The target is YgiN, a quinol monooxygenase from Bacteroidota. The site combines largely hydrophobic helix faces, a few strand residues and an extended loop, along with several charged side chains.

Target sequence: MKKYGLHGKLSATAGNGDKLAAILLKASKLVSTAKGCHLYLVSKDKNTPDAVWVTEVWDSKEDHDNSLAVAGVRELIAQAMPLLAGMPEKGQELEILGGAGINQQQ

The starting binder is a nanobody: EVQLVESGGGLVQPGGSLRLSCAASGFTFSLYVMSWVRQAPGKGLEWIGRIWSEDLINYNPSLQSLVTISRDNSKNTLYLQMNSLRAEDTATYYCARFYFLGTGMDYWGQGTTVTVSS

Modelled complex:
Amino acid sequence: MKKYGLHGKLSATAGNGDKLAAILLKASKLVSTAKGCHLYLVSKDKNTPDAVWVTEVWDSKEDHDNSLAVAGVRELIAQAMPLLAGMPEKGQELEILGGAGINQQQ
Amino acid sequence: EVQLVESGGGLVQPGGSLRLSCAASGFTFSLYVMSWVRQAPGKGLEWIGRIWSEDLINYNPSLQSLVTISRDNSKNTLYLQMNSLRAEDTATYYCARFYFLGTGMDYWGQGTTVTVSS
Repeated sequence: MKKYGLHGKLSATAGNGDKLAAILLKASKLVSTAKGCHLYLVSKDKNTPDAVWVTEVWDSKEDHDNSLAVAGVRELIAQAMPLLAGMPEKGQELEILGGAGINQQQ
Repeated sequence: EVQLVESGGGLVQPGGSLRLSCAASGFTFSLYVMSWVRQAPGKGLEWIGRIWSEDLINYNPSLQSLVTISRDNSKNTLYLQMNSLRAEDTATYYCARFYFLGTGMDYWGQGTTVTVSS
């Protein structure tokens, strides 16, 4: 069964990238024990100030979507909303074909 | 299946008002930040705003005086009130679901068209 991958960027308002990343790192700790979560990486874009990338691997899209119900996540959304700049970009939805670093079934 | 269906578009005279609706289904509406985006003919996408709650709404600063975003979680519906419409507001208006935890806007409606013309 192929796992569900995501790679997307959130942009913070000028000077708020580190605050946004800190909130997403707190989210990573909440979802790390959620059903189906295999990877949740928070990265700063080295070339674009205040852009924060999130890279995720889940058992399914359903498990990913259900992570919004994890206790504490709604409070983190409320903290992050004032820091978000403009229009968010649509992220990349990915079918995980395999590789190293996580448990995968082929 | 996630569905977002916009309605309320049509022809309106300059200076008029419209209220657009977005009916959501197939997901727990109250857990998501929701957004409005528009696209004028031959132009790129223009973000209008996003709403988490009635007390937490972000607007495009250039449109903030012209629009009001609201939502009714009991009806799974997102709203856009537009006032003092001008020809430049002619566009297709889309609602979108925003997944905050990393992927941005992941589902979009098909849009509803607003034409402002005398």

Numbering is sequential along each chain, not an antibody scheme. All structures and binding effects here come from computer predictions, not laboratory measurements. Each mutant changes the best nanobody so far, called the parent.

## Mutant 1

The mutations are leucine 56 to lysine, phenylalanine 100 to valine and tyrosine 107 to proline. On the target, the leucine touches Ala78, Met81 and Pro82, the phenylalanine Leu24, Ile77, Ala80 and Leu84, and the tyrosine Lys61.

The predicted effect on binding is a large reduction from the parent. Valine reaches only target Ile77 and Leu84, lysine only Ala78, and proline nothing steadily. Lost hydrophobic contact probably contributes, though no mutation is isolated.

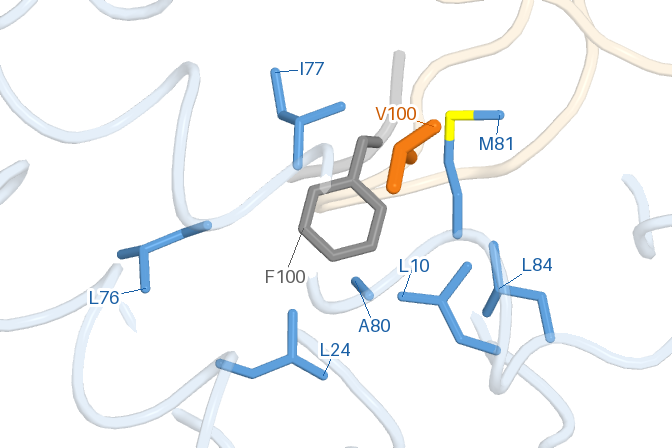
Phenylalanine 100 to valine near target Leu24, Ile77 and Leu84, with the old side chain gray, the new orange and target residues blue. Dashes in these pictures mark polar contacts in a single prediction; only those that persist from model to model count as bonds in the text.

## Mutant 2

Phenylalanine 98 goes to tyrosine, threonine 103 to serine and tyrosine 107 to glutamine. The phenylalanine meets target Leu10, Leu84 and Pro88, the threonine Leu6 and the Gly91 backbone, and the old tyrosine Lys61.

Against the parent, predicted binding is a tie. The new tyrosine only grazes target Leu10, serine keeps just Leu6, and glutamine has no steady partner. The contacts don't explain this tolerance.

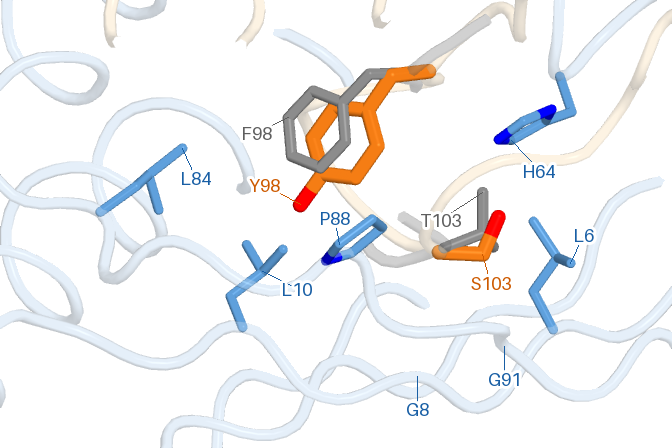
Threonine 103 to serine and phenylalanine 98 to tyrosine, near target Leu6, Leu10 and Pro88.

## Mutant 3

Leucine 56 changes to tryptophan, leucine 101 to phenylalanine and glycine 104 to arginine. Binder Leu101 touches target Leu68 and Val73, and its backbone hydrogen-bonds to target Tyr40. The glycine skims the target's loop.

Engagement is predicted to fade. Tryptophan keeps its predecessor's partners and arginine forms a salt bridge with target Glu93, but phenylalanine shifts toward target Leu24 and Ala27. Losing the Tyr40 bond may outweigh the gains.

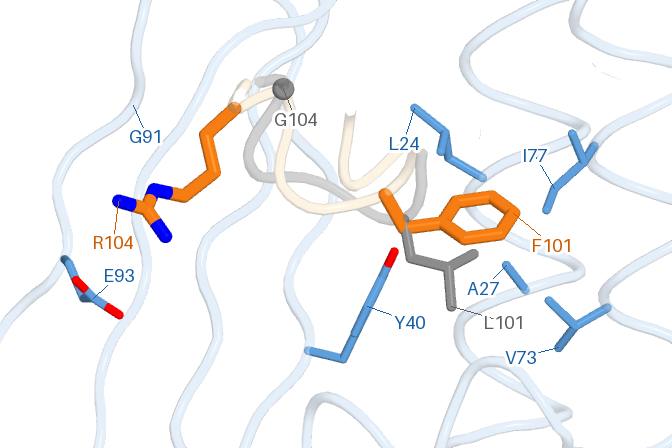
Leucine 101 to phenylalanine and glycine 104 to arginine, near target Ala27, Tyr40 and Glu93.

## Mutant 4

This mutant combines tyrosine 32 to alanine, leucine 56 to tryptophan and leucine 101 to isoleucine. Binder Tyr32 and Leu101 both lean on target Leu68.

The modelled effect is a large reduction in binding. No reliable placement of the nanobody emerges, so contacts cannot tell us why.

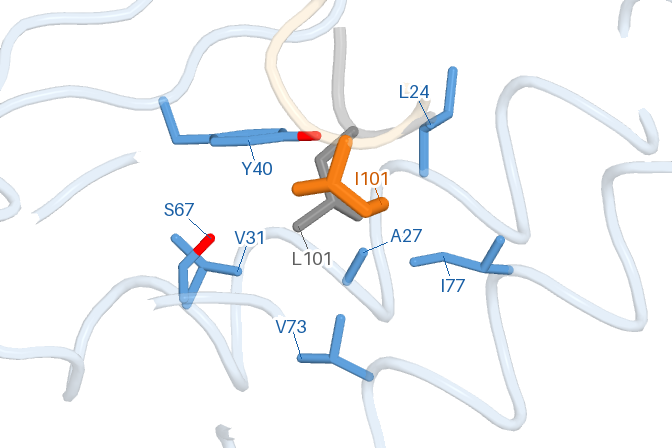
Leucine 101 to isoleucine, with target Tyr40, Val73 and Ile77.

## Mutant 5

Threonine 103 to glycine removes a side chain that touches target Leu6.

Versus the parent, the predicted advantage goes to the mutant, which becomes the new parent. Glycine keeps the backbone hydrogen bond with target Gly91, and binder Asn58 gains one to the target's Met81 backbone. The binder's CDR3 loop may settle more easily without a side chain here.

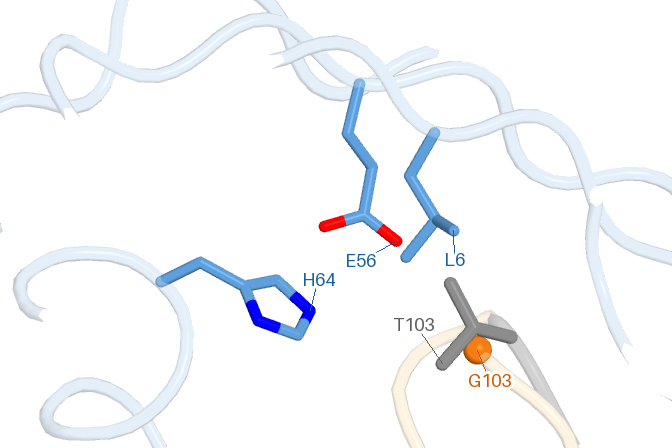
Threonine 103 to glycine, near target Leu6, Glu56 and His64.

## Mutant 6

Leucine 56 goes to isoleucine, asparagine 58 to isoleucine and leucine 101 to tyrosine. The first two contact target Met81, while the third bonds to target Tyr40.

Modelled engagement weakens. Both isoleucines still touch target Met81, but the hydrogen bonds to Met81 and Tyr40 vanish, as does a salt bridge to target Lys61. These polar losses are a plausible cause.

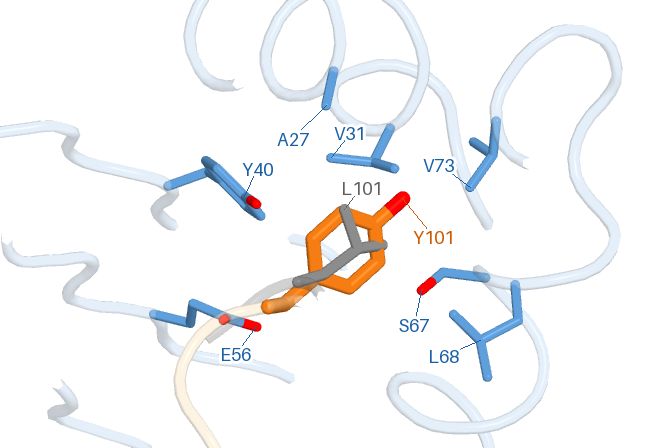
Leucine 101 to tyrosine, near target Ala27, Tyr40 and Leu68.

## Mutant 7

The mutations are tyrosine 32 to phenylalanine, tryptophan 52 to aspartate and methionine 105 to phenylalanine. On the target, tyrosine touches Leu68, methionine Pro88, and tryptophan Arg74, Ile77, Ala78 and Met81.

The computed effect on binding is a reduction. The phenylalanines add target Asp65 and Met87, but aspartate retains only Met81. A short, charged side chain probably suits this mostly hydrophobic patch poorly.

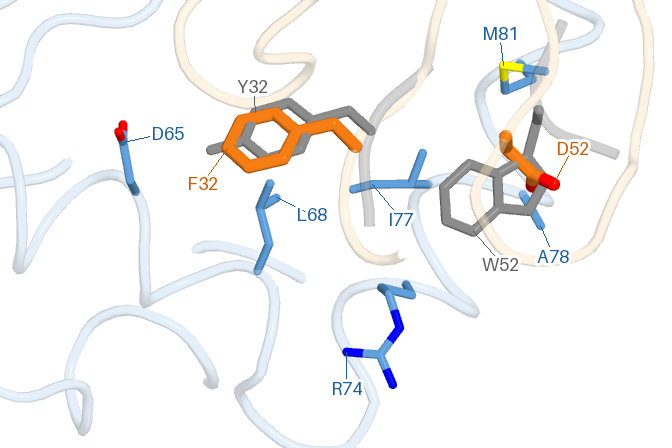
Tryptophan 52 to aspartate and tyrosine 32 to phenylalanine, near target Leu68, Arg74 and Met81.

## Mutant 8

Tyrosine 32 to phenylalanine now accompanies tryptophan 52 to leucine and tyrosine 99 to histidine. Binder Tyr99 rests against target His64 and Leu68, hydrogen-bonding to Ser67 and the His64 backbone.

The predicted comparison favors the mutant, and all three mutations carry forward. Histidine keeps both bonds and, like phenylalanine, adds target Asp65. Leucine holds target Arg74, Ala78 and Met81, while the binder's Gly102 backbone bonds to target His64. Smaller side chains may fit more snugly, but the credit belongs to the set.

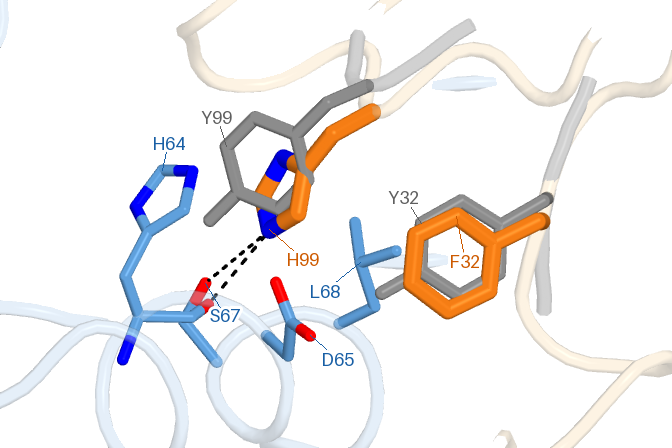
Tyrosine 99 to histidine and tyrosine 32 to phenylalanine, near target His64, Asp65 and Leu68.

## Mutant 9

Serine 53 changes to glycine, leucine 101 to isoleucine and glycine 103 to alanine. Serine grazes target Arg74, leucine touches Tyr40, Leu68 and Val73, and the old glycine bonds to Gly91.

Engagement is expected to fade. Isoleucine keeps the backbone bond to target Tyr40 but trades Leu68 for Ile77, and alanine loses the Gly91 bond. Either change could unsettle CDR3.

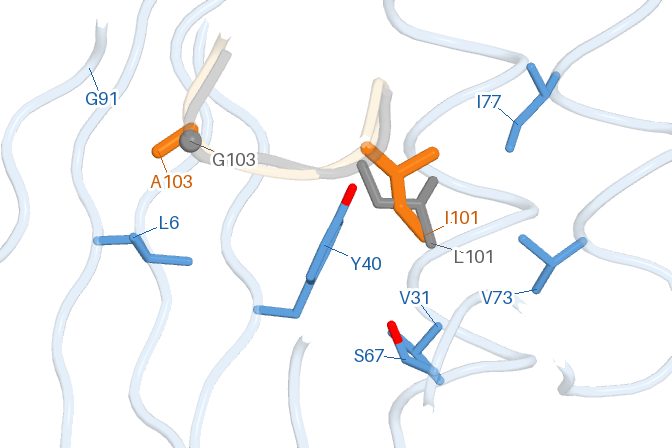
Leucine 101 to isoleucine and glycine 103 to alanine, near target Tyr40, Val73 and Gly91.

## Mutant 10

Histidine 99 to asparagine replaces a residue contacting target His64, Asp65, Ser67 and Leu68.

The predicted effect is neutral, so the parent stays. Asparagine hydrogen-bonds to target His64 and still touches Leu68, which may be all this position needs.

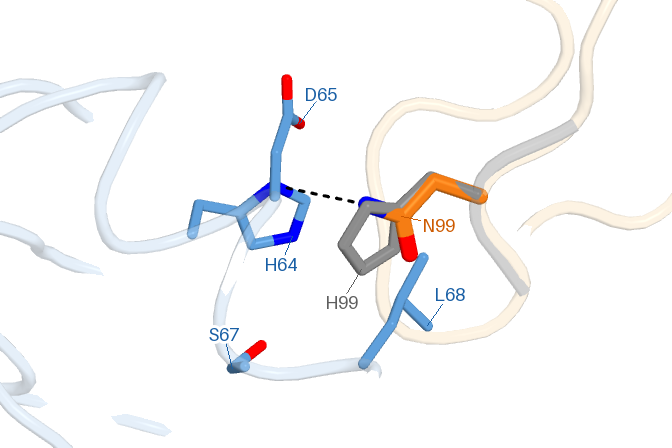
Histidine 99 to asparagine, near target His64, Ser67 and Leu68.

## Mutant 11

Arginine 50 goes to lysine, phenylalanine 98 to glycine and leucine 101 to glutamine. Arginine hydrogen-bonds to the target backbone at Leu84 and Gly86, and the other two lie against hydrophobic patches.

In predicted binding, the parent wins by a wide margin. Lysine loses both bonds, glycine makes no lasting contact, and glutamine exchanges target Leu68 and Val73 for Glu56 and Ser67. Several anchors seem to fail together.

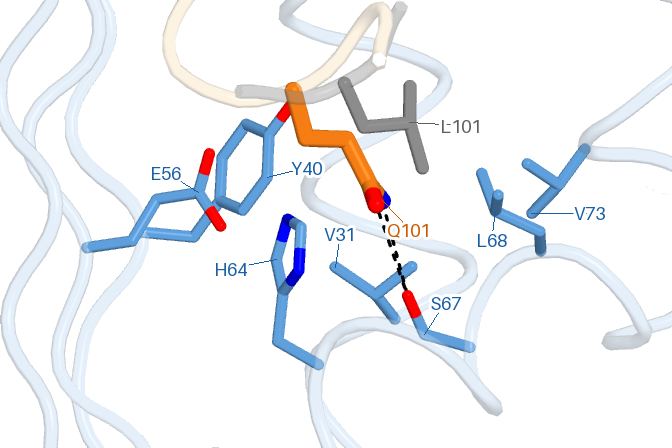
Leucine 101 to glutamine, near target Tyr40, Glu56 and Ser67.

## Mutant 12

Glycine 103 to histidine adds a ring where the binder's backbone pairs with target Gly91.

Computed engagement declines. The backbone bond survives and histidine adds target Gly8, Leu10 and Val54, so contacts alone don't explain it. Crowding or loop strain might.

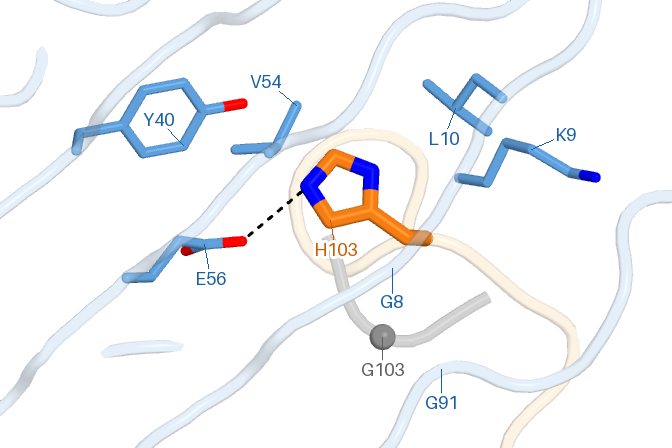
Glycine 103 to histidine, near target Gly8, Leu10 and Val54.

## Mutant 13

The mutations are serine 53 to aspartate, asparagine 58 to glutamine and phenylalanine 98 to leucine. On the target, serine brushes Arg74, asparagine touches Met81, and phenylalanine meets Leu10, Leu84 and Pro88.

The predicted effect is an improvement, making this the parent. Aspartate forms a salt bridge with target Arg74, glutamine bonds to the Leu84 backbone, and leucine keeps only Pro88. Binder Met105 also gains a backbone bond with target Pro88. The new polar links probably help, though none is tested alone.

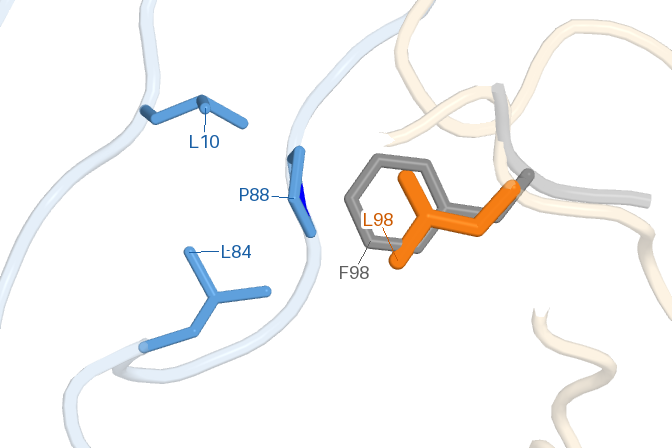
Phenylalanine 98 to leucine, near target Leu10, Leu84 and Pro88.

## Mutant 14

Leucine 52 returns to tryptophan, alongside histidine 99 to glutamate and methionine 105 to leucine. The old residues' target partners include Met81, His64 and Pro88, respectively.

The modelled advantage lies heavily with the parent. Tryptophan regains target Ile77, but the new leucine loses Pro88, and binder Arg97 loses its salt bridge to target Asp65. Glutamate's negative charge may be unwelcome near that aspartate.

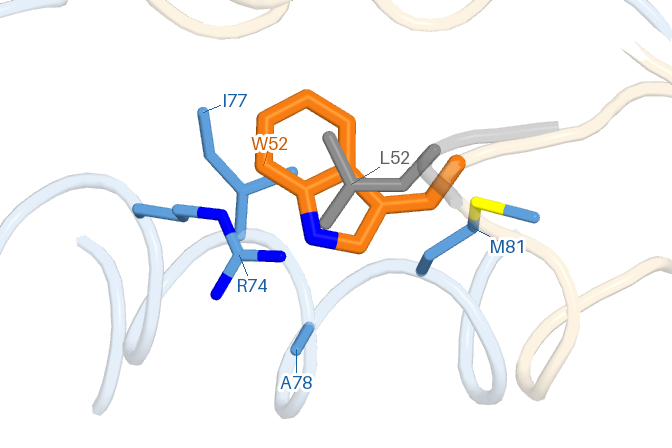
Leucine 52 to tryptophan, near target Arg74, Ile77 and Met81.

## Mutant 15

Leucine 56 to isoleucine reshapes a side chain resting on target Ala78 and Met81.

Engagement is predicted to hold steady, and the parent is kept. Isoleucine touches the same pair, suggesting that either branching pattern fits.

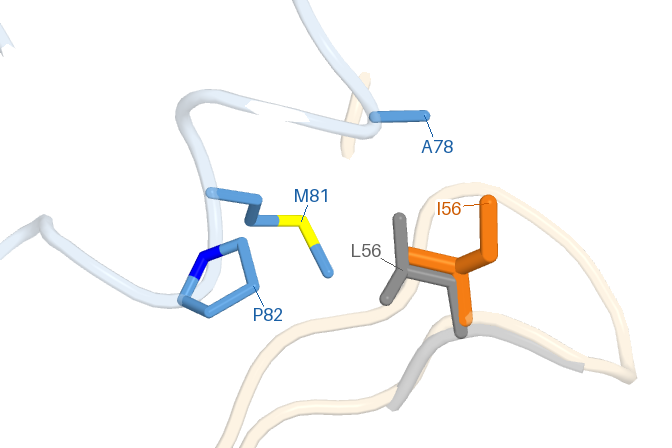
Leucine 56 to isoleucine, near target Ala78, Met81 and Pro82.

## Mutant 16

Arginine 50 to isoleucine replaces a residue that lies along target Met81 and Leu84 and bonds to the Leu84 and Gly86 backbones.

The expected effect on binding is a reduction. Isoleucine touches only target Met81. Its side chain cannot donate hydrogen bonds, which likely explains the drop.

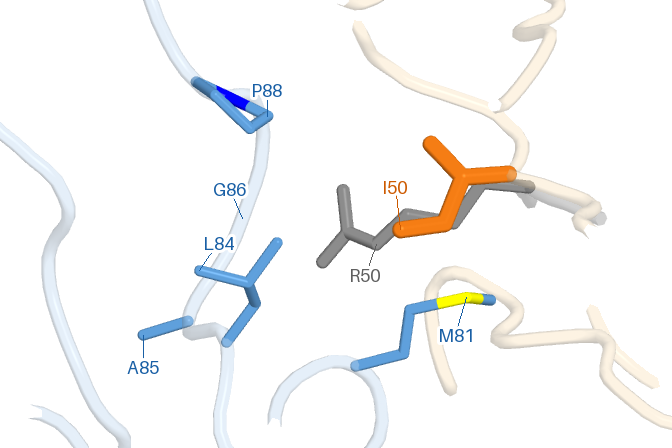
Arginine 50 to isoleucine, near target Met81, Leu84 and Gly86.

## Mutant 17

Phenylalanine 100 to histidine changes a ring nestled among target Leu10, Ile77, Ala80, Met81 and Leu84.

The parent has a large predicted advantage. Histidine leaves that pocket for target His64, and neighboring binder His99 loses its bond to the His64 backbone. The pocket apparently needs a large nonpolar occupant, which also fits the valine result.

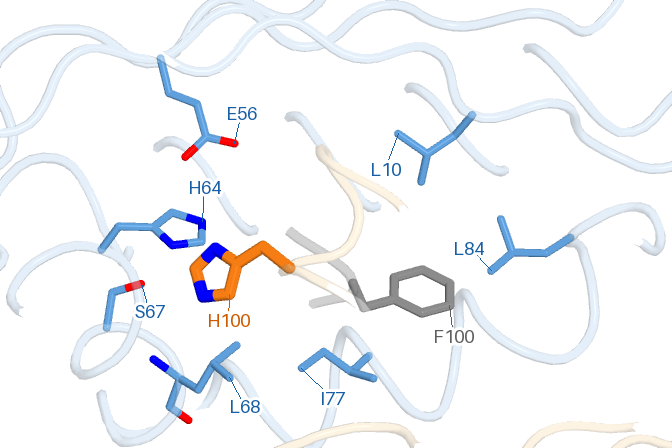
Phenylalanine 100 to histidine, with target His64, Ile77 and Leu84.

## Mutant 18

Methionine 105 to phenylalanine alters a residue that touches target Met87 and Pro88 and pairs backbones with the latter.

Predicted engagement fades. The ring merely skims target Lys90 and Gly91, and binder Gly103 switches its backbone bond from target Gly91 to Lys9. A rigid ring may displace CDR3 where flexible methionine fits.

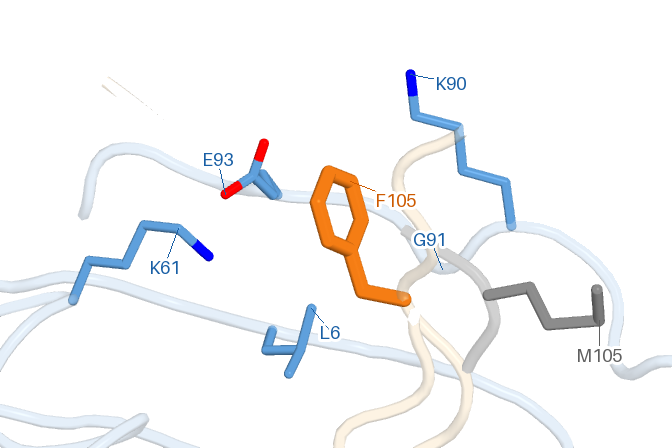
Methionine 105 to phenylalanine near target Lys90 and Gly91, with the old binder overlaid on the new pose.

## Mutant 19

Glutamine 58 goes to asparagine, histidine 99 to asparagine and methionine 105 to leucine. The old residues bond to the target backbone at Leu84, His64 and Pro88, respectively.

The computed effect on binding is a reduction. All three bonds disappear, as does the one to target Tyr40, while binder Asn99 bonds to target Asp65 instead. That asparagine was neutral in an earlier parent, so the other mutations or the combination may be responsible.

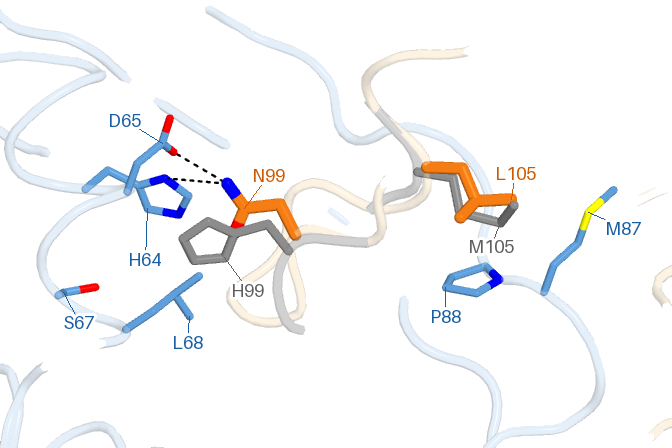
Histidine 99 to asparagine and methionine 105 to leucine, near target His64, Asp65 and Pro88.

## What this target wants

The best design is mutant 13, predicted to bind far better than the start, with a confidently modelled interface. It carries Gly103 from mutant 5, Phe32, Leu52 and His99 from mutant 8, and its own Asp53, Gln58 and Leu98.

Final sequence: EVQLVESGGGLVQPGGSLRLSCAASGFTFSLFVMSWVRQAPGKGLEWIGRILDEDLIQYNPSLQSLVTISRDNSKNTLYLQMNSLRAEDTATYYCARLHFLGGGMDYWGQGTTVTVSS

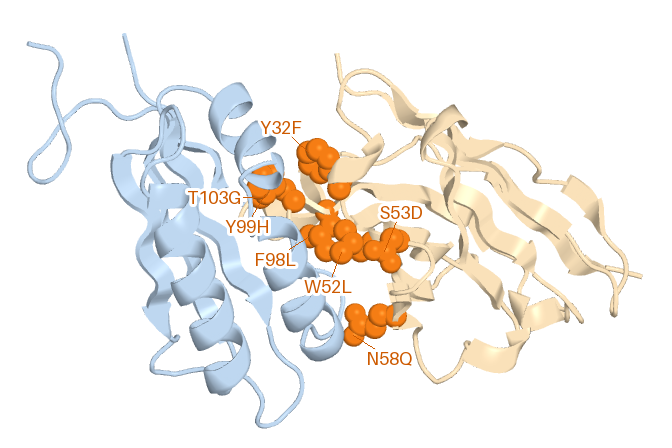
The final complex, with the target pale blue, the binder pale orange and side chains that differ from the start as orange spheres.

Single mutations give the clearest lessons. The predictions favor a binder with a large nonpolar ring at 100 for the pocket around target Ile77 and Leu84, and arginine at 50 to hydrogen-bond with the target's loop. They also favor glycine at 103 and flexible methionine at 105, whose backbones pair with target Gly91 and Pro88.

Combined mutations suggest, less firmly, keeping binder Leu101 beside target Tyr40, hydrophobic residues at 32 and 52, an acid at 53 facing target Arg74, and glutamine at 58. Binder position 56 accepts leucine or isoleucine, and 99 suits histidine or, in one setting, asparagine.

The predictions discourage small or polar residues at binder position 100, bulk at 103, a ring at 105, and possibly acids at 52 and 99. Extra contact alone is no guarantee: the favored designs fill the hydrophobic pocket while keeping their hydrogen bonds to the target's backbone.